# A nanobody against a CENP-V/GFA domain protein

A phenylalanine stands out in this site, on a strand among leucines and valines, with a short helix and loops bearing arginine and lysine nearby. The target is a CENP-V/GFA domain-containing protein from Agaricaceae, and the binder is a 124-residue nanobody.

Target: MSTKTELAEVRRGSCLCGAVRYEVQGDPIRFMTCHCINCRKATGTAFMSNGLFPRNVAQRFRLVSGQEKLKVFLDKGTTSGVPLSRHFCRECGSNVVNVSKDPEKSKQYIAVAMGSLDDDMHWLPTGQFFPEQKRHWVVGIHMAEAKPT

Starting binder: QVQLQESGGGLVQAGESLRLSCAASGGTSSLLEMGWFRQAPGKEREFVASIELRDGTTYAMDFVKGRFTISRDNSKNTLYLQMNSLKPEDTAVYYCAANTDVDGSGDPSIYTYWGQGTQVTVSS

Predicted starting complex, target first:
């Protein structure tokens, strides 16, 4: 019996030092890995994991505290040509969320750095952005609906 | 409690310039973004431009691109909208808005604080 069909679960996220805290409600519209050079440089990792959460419904993403510590970098070098605002904690450097400067996209969703979620999550990525830029040694990511072999 | 007060509106002729100001006071340390909206009679409130308070980066809608410039002073207490090459269709009440969440990107429902508005009228 599912008791959650009417109420979406609230999940909490934070930066490494805990100064920046947010909440998301419900499931992401899409969970993607991004292998582009900018995401690798922004995170210092092999790829960024992105959960796209809706913004056009009441408070599906909410910044709870630490607004004064949240810094932004406007990444104008995106492949699409649309700038991306990358939000990170100025104290510890943790990436938290990204927002497209395309008003239509940013009305629909906000991209949460999935590594910043505190609560347990069971979602699998459903796709990859820029797989042609993937580091050759990155293999075996468990994807939802992976192609049959 | 943040309070926003617009000024600088008025009547101008087409082709002229006008600069709007928005003074922010109160607990402004939690503000992440400020922006300008406008509302013409009988129309919905429309996003014009915004500025990210932490790094000063700006965004403006295509219908004003190249004509309007959003900026702020170094104290970060006053927001400006420089409006050049004004057209009669720019006639509206202009509102200053501020946000304590990550950027609102043109969605008025995300902005927490609003000014009372200042009238801009552009005659032909």
């Amino acid at each position: 019996m599912s008791t959650k069909t009417e109420l979406a679960e609230v999940r909490r996220g934070s930066c490494l030092c805990g100064a920046v805290r947010y909440e998301v409600q419900g499931d992401p519209i899409r969970f993607m890995t991004c292998h582009c050079i900018n995401c690798r440089k922004a995170t210092g990792t092999a790829f960024m994991s992105n959960g796209l959460f809706p913004r056009n419904v009441a408070q599906r993403f909410r910044l709870v505290s630490g607004q004064e510590k949240l810094k932004v970098f406007l990444d104008k070098g995106t492949t699409s040509g649309v700038p991306l605002s990358r939000h990170f904690c100025r104290e510890c450097g943790s990436n938290v969320v990204n927002v497209s400067k395309d008003p239509e996209k940013s009305k629909q969703y906000i991209a949460v750095a999935m590594g910043s979620l505190d609560d347990d999550m069971h979602w699998l990525p459903t796709g990859q952005f820029f797989p042609e830029q993937k580091r050759h040694w990155v293999v075996g990511i468990h994807m939802a609906e992976a192609k049959p072999t | 409690q943040v309070q926003l007060q617009e000024s600088g509106g008025g009547l101008v002729q087409a082709g002229e310039s006008l600069r709007l100001s928005c003074a922010a006071s109160g607990g402004t340390s939690s503000l992440l973004e400020m922006g300008w909206f406008r509302q013409a009679p009988g129309k919905e409130r429309e996003f014009v431009a915004s500025i990210e308070l932490r790094d000063g980066t700006t965004y403006a809608m295509d219908f004003v691109k190249g004509r309007f410039t959003i900026s702020r002073d170094n104290s970060k207490n006053t927001l400006y909208l420089q409006m050049n090459s004004l057209k009669p269709e720019d006639t509206a009440v202009y509102y200053c808005a501020a946000n304590t969440d990550v950027d609102g990107s043109g969605d008025p429902s995300i902005y927490t604080y609003w000014g009372q508005g200042t009238q801009v009228t552009v005659s032909s």

Numbering runs sequentially along each chain, without an antibody scheme. All structures and binding outcomes here are computed, and none is measured.

At the start, the binder's CDR3 places V102 against target F61, H87, V97 and I110. CDR2 meets target V72, L74 and K101, while CDR1 touches target Q67. Each design mutates the parent, the best binder up to that point.

## T57→W and G106→T

Binder T57 in CDR2 rests on target L74, and G106 in CDR3 has no lasting contact. With both mutations in place, the binder is predicted to bind better and becomes the parent.

W57 spans target L74, P83 and K101, whereas T106 only grazes K107. Binder D55 gains a hydrogen bond to target S85 and a salt bridge to K101. The broad indole plausibly covers nonpolar surface beyond threonine's reach, though neither mutation is tested alone.

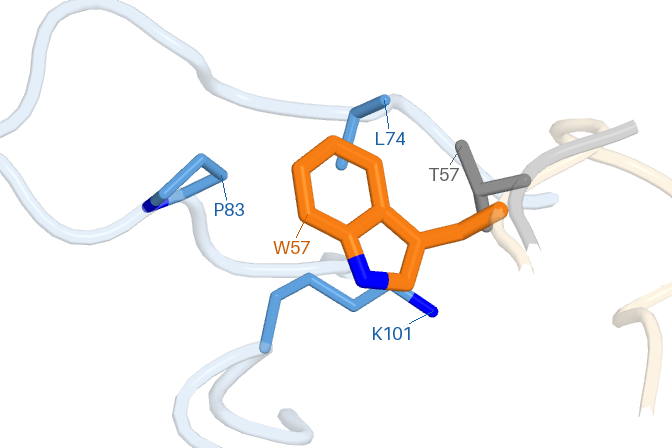
T57→W beside target L74, P83 and K101, with the old side chain gray, the new one orange and target residues blue. Here and below, any dashes link polar atoms that lie close in one sampled model; the discussion ignores those that don't recur across predictions.

## R54→Q and D101→M

Binder R54 in CDR2 lies against target V72 and hydrogen-bonds to H87 and the L70 backbone. D101 in CDR3 lies along target F61, R62 and L63, bonding to the L63 backbone. The pair yields a binder predicted to grip far less firmly.

No reliable pose emerges. Both mutations remove a charge and alter hydrogen bonding, so either could be responsible.

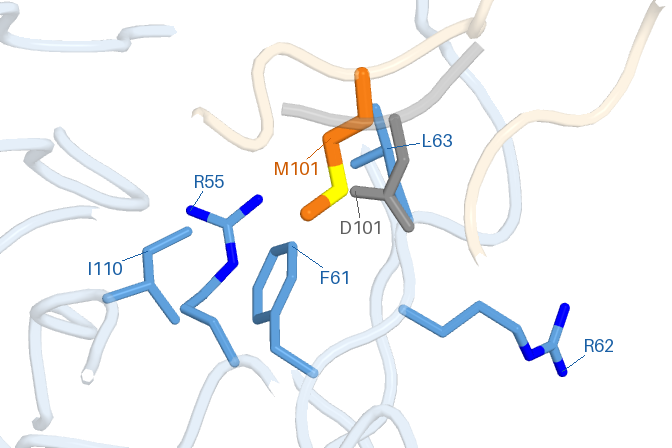
D101→M near target F61, R62 and L63.

## S29→Y and I110→A

Binder S29 in CDR1 brushes target E68, and binder I110 in CDR3 leans on target Q59. Predicted binding deteriorates sharply.

The model cannot place this binder with confidence. Alanine may remove support for CDR3, or tyrosine may crowd the helix.

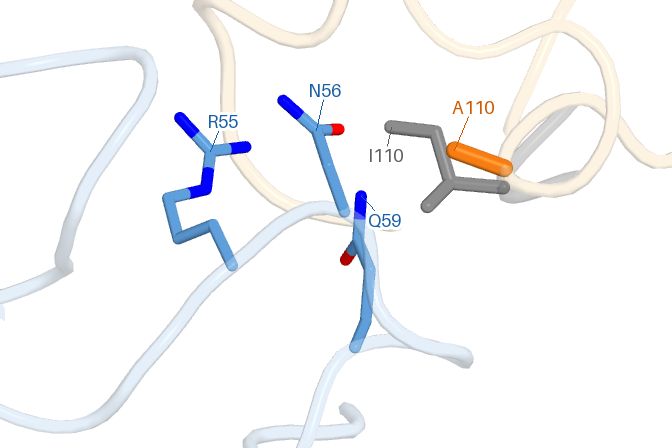
Binder I110→A near target R55, N56 and Q59.

## S30→Q and V102→T

Binder S30 in CDR1 skims target Q67. V102 sits among target F61, H87, V97 and I110, its backbone bonded to R55. The modelled interface is much less stable after these mutations.

There is no trustworthy pose. Threonine keeps valine's shape but brings a hydroxyl into a largely nonpolar patch, a plausible cost that cannot be separated from the effect of Q30.

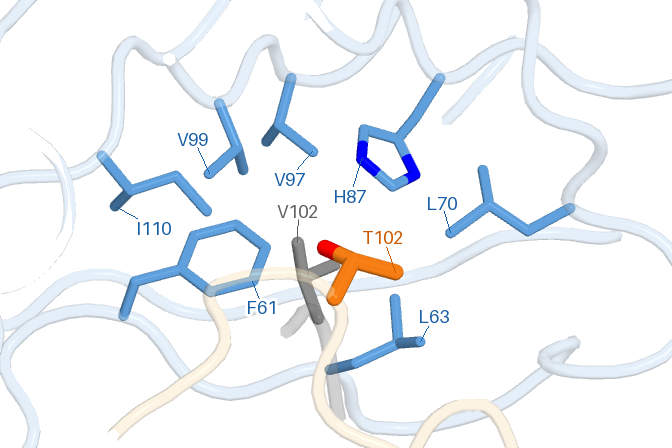
V102→T among target F61, H87, V97 and I110.

## R54→S and W57→T

Binder R54 engages target L70, V72 and H87, while W57 covers L74, P83 and K101. In this mutant, predicted binding is greatly diminished.

The pose is uncertain. Shortening both side chains probably strips CDR2 of much of its contact surface.

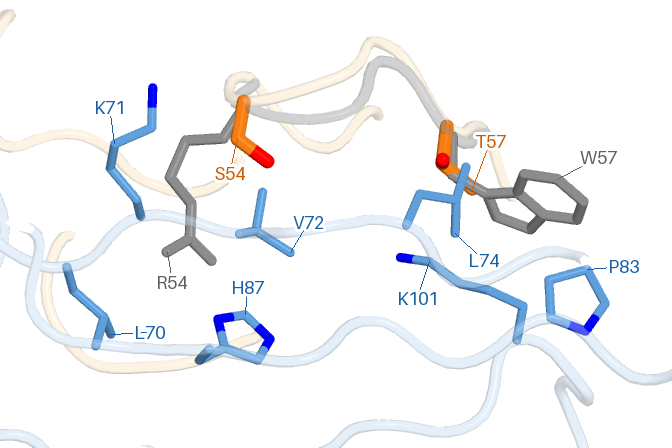
R54→S and W57→T near target L70, V72, L74 and P83.

## W57→Y and Y59→G

Binder W57 covers target L74, P83 and K101, and nearby Y59 rests on target P103. With these mutations, the binder is expected to bind far worse.

No convincing pose results. Tyrosine may be too small a replacement for the indole, or glycine may loosen the strand while giving up a contact.

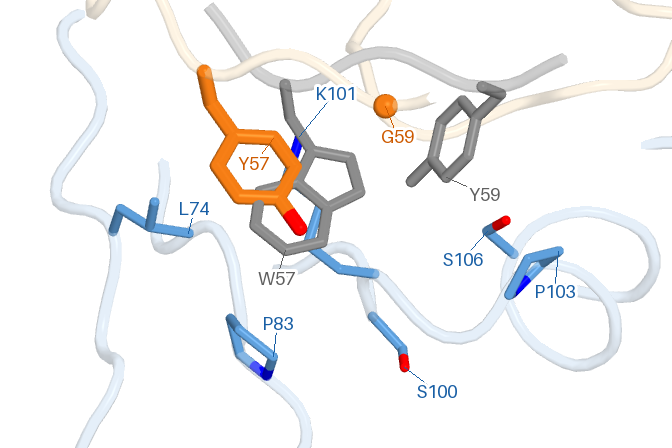
W57→Y and Y59→G near target L74, P83, K101 and P103.

## S29→I and S105→F

Binder S29 lightly touches target E68, as S105 in CDR3 does R55. The resulting binder is predicted to grip about as firmly, and the parent stays.

I29 has no steady contact, while F105 settles on target K101 and P103. The pose shifts: binder E52 gains a salt bridge to K101, but L32 leaves target Q67 and R54 leaves L70 and V72. Gains and losses appear to cancel.

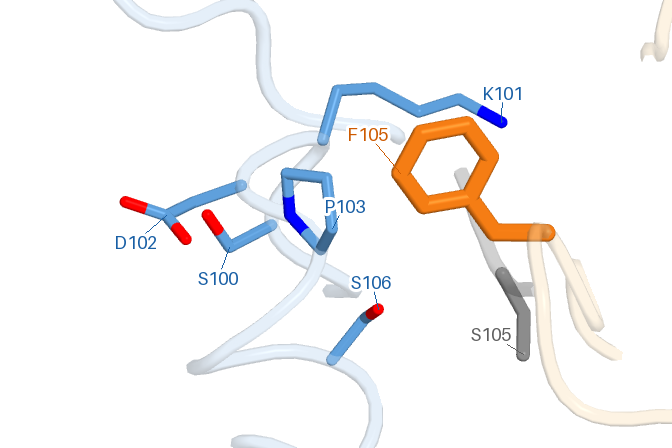
S105→F beside target K101 and P103.

## D101→F and G104→S

Binder D101 lies along target F61 to L63, bonded to the L63 backbone. G104 in CDR3 grazes target R55, S106 and K107. Computed binding falls steeply.

The complex has no dependable pose. Phenylalanine cannot supply aspartate's side-chain hydrogen bond, and serine may restrict a turn that needs glycine's flexibility.

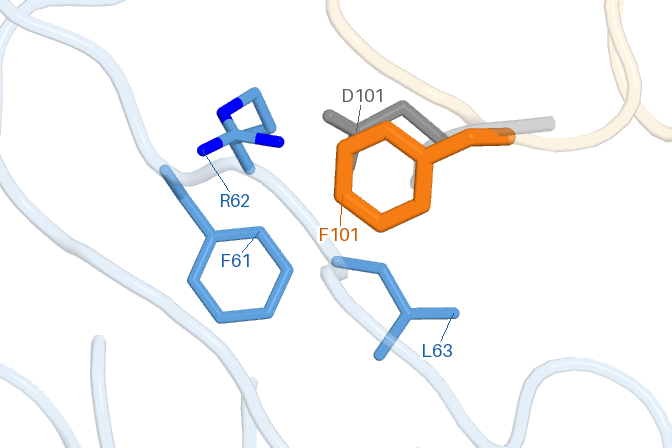
D101→F beside target F61, R62 and L63.

## R54→Q and D103→P

Binder R54 contacts target L70, V72 and H87. D103 in CDR3 forms a salt bridge with target K101 and a backbone hydrogen bond to R55. The interface is predicted to be much more stable, and this design becomes the parent.

Q54 bonds to the backbones of target L70 and V72 and lies against K71 and V72. P103 lightly touches target R55, H87 and V99, while binder E52 takes up a salt bridge to K101. An amide suits exposed strand backbone, and proline may stiffen CDR3. Q54 also appeared in the poorly faring D101→M design, so any benefit seems to depend on its context.

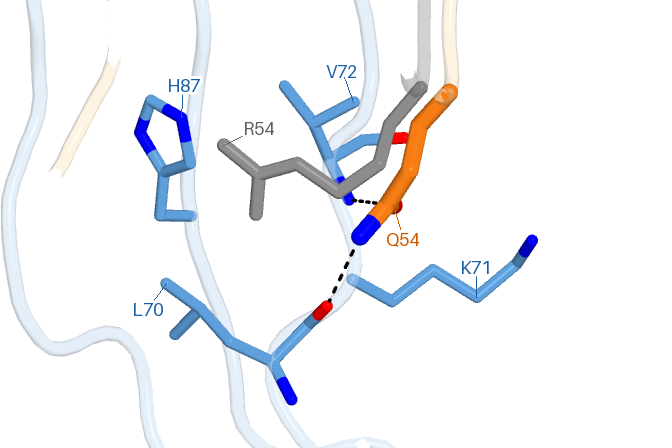
R54→Q beside target L70, K71, V72 and H87.

## L32→I and P103→N

Binder L32 in CDR1 rests on target Q67, and P103 just reaches R55, H87 and V99. Predicted binding of this mutant is severely reduced.

No pose is well supported. Asparagine gives up proline's rigidity and nonpolar ring, while isoleucine's different branching may fit the helix poorly.

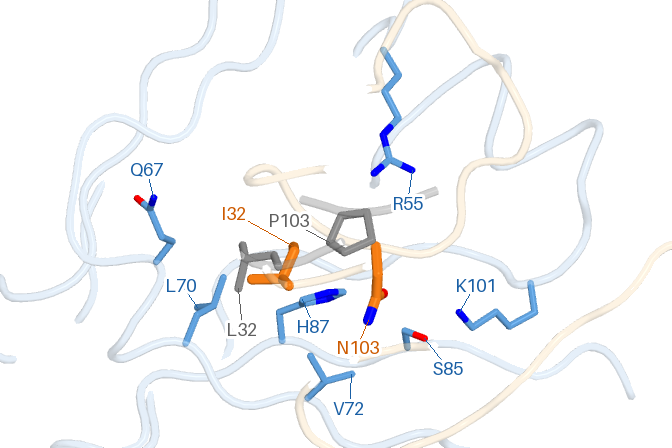
P103→N and L32→I near target R55, Q67 and H87.

## P103→Q and G104→W

Binder P103 makes light contact with target R55, H87 and V99, and the G104 backbone bonds to target S106. With these replacements, the model expects far weaker binding.

Q103 bonds to the backbones of target V57 and F61, and W104 lies against R55 and K107. Binder W57, however, loses target L74. A rearranged CDR3 may compromise the fit elsewhere, so new contacts alone are a poor guide.

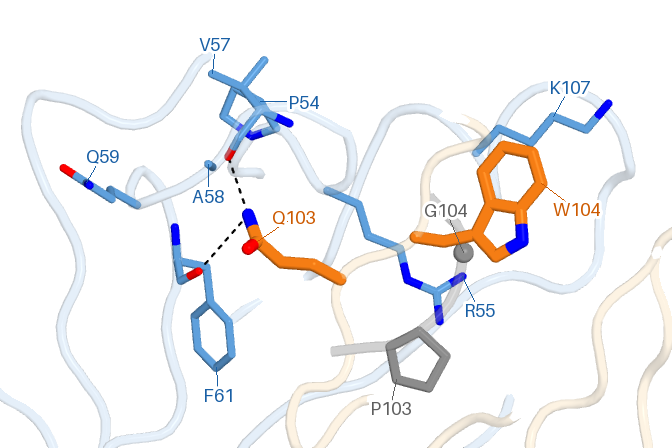
P103→Q and G104→W near target R55, V57, F61 and K107.

## E33→D and T100→N

Binder E33 in CDR1 has no persistent target contact, and T100 in CDR3 bonds through its backbone to target Q67. These mutations yield a firmer predicted grip and are carried forward in a new parent.

D33 still has no steady contact, and N100 keeps the same bond. The contacts do not explain the gain.

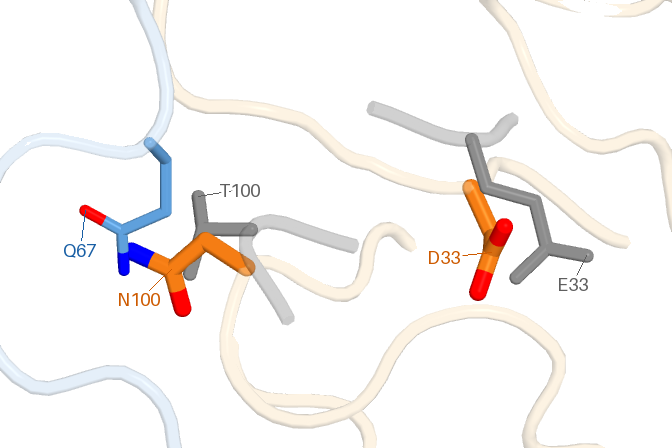
T100→N and E33→D, with target Q67.

## S29→Y and I110→A with N100 present

Binder S29 skims target E68, and binder I110 now rests on target A58. Modelled binding drops far below the parent's.

Y29 still only skims E68, and A110 makes no lasting contact. The pose moves, separating binder L32 from target Q67, and V102 and S105 from R55. Binder I110 may brace CDR3, although the same pairing again leaves the cause unresolved.

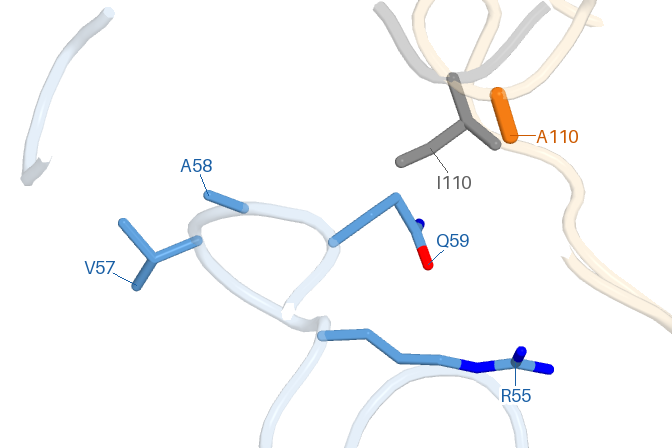
Binder I110→A near target R55, A58 and Q59.

## G104→S and S109→P

The backbone of binder G104 bonds to target R55, and S109 in CDR3 brushes A58. The predicted interface is far less stable.

The binder's placement is unreliable. Both mutations restrict the backbone and may distort CDR3. Every replacement of G104 fares badly, though always alongside another mutation.

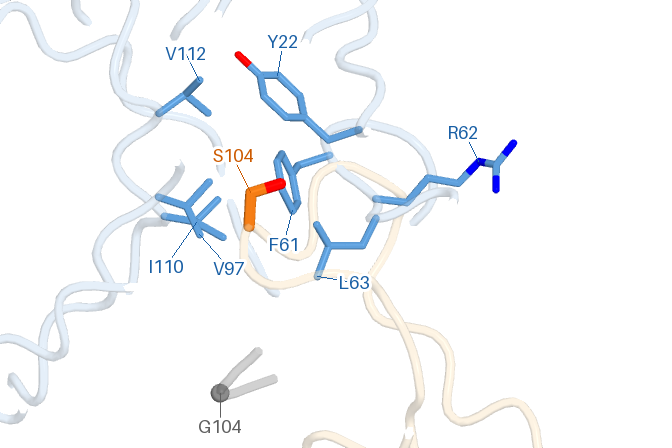
G104→S, with target F61, L63, V97 and I110.

## N100→T and P103→D

Binder N100 bonds through its backbone to target Q67, and P103 now sits against target H87, V99 and I110. In this double reversion, predicted binding is strongly diminished.

No credible pose is found. An earlier parent tolerates T100, which points toward D103 and the cost of a charge in a largely nonpolar patch. Yet D103 is tolerated alongside R54. Every design with Q54 but without P103 fares badly, suggesting that the two work together.

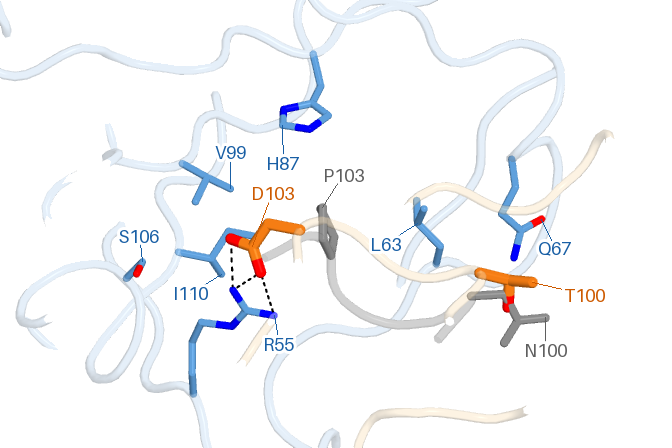
P103→D and N100→T near target Q67, H87, V99 and I110.

## The resulting binder

The best design comes from the E33→D and T100→N step and also carries R54→Q, T57→W, D103→P and G106→T. It is predicted to bind far better than the starting binder, with a confidently modelled interface.

Final binder: QVQLQESGGGLVQAGESLRLSCAASGGTSSLLDMGWFRQAPGKEREFVASIELQDGWTYAMDFVKGRFTISRDNSKNTLYLQMNSLKPEDTAVYYCAANNDVPGSTDPSIYTYWGQGTQVTVSS

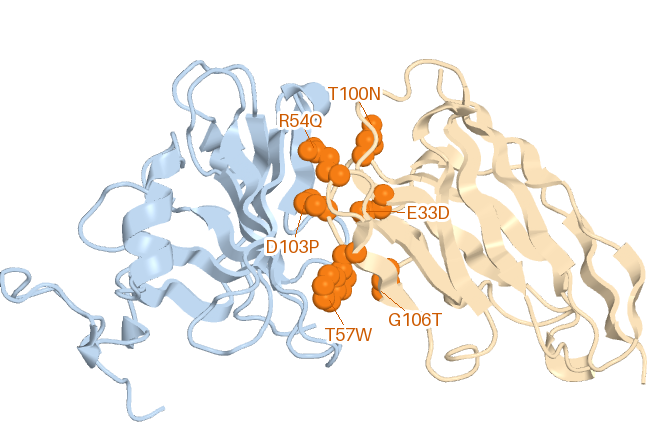
The final complex, with the target pale blue, the binder pale orange and side chains that differ from the start as orange spheres.

## What this target wants

The predictions favor compact nonpolar residues at the CDR3 tip: binder V102 against target R55 and F61, and P103 against target H87, V99 and I110. Around them, they favor keeping D101 along target L63, a flexible G104 at R55, and binder I110 on A58.

In CDR2, they favor an amide at 54 for the target L70 and V72 backbones, paired with P103, and a large aromatic at 57 over L74, P83 and K101. Acidic binder E52 and D55 complement target K101, while L32 and the N100 backbone hold Q67.

The predictions disfavor polar replacements at binder 102 and 103 in this arrangement, bulky nonpolar residues at 101, any side chain at 104, and shrinking 57 or 110. Because all mutations come in pairs, these single-position preferences remain inferences.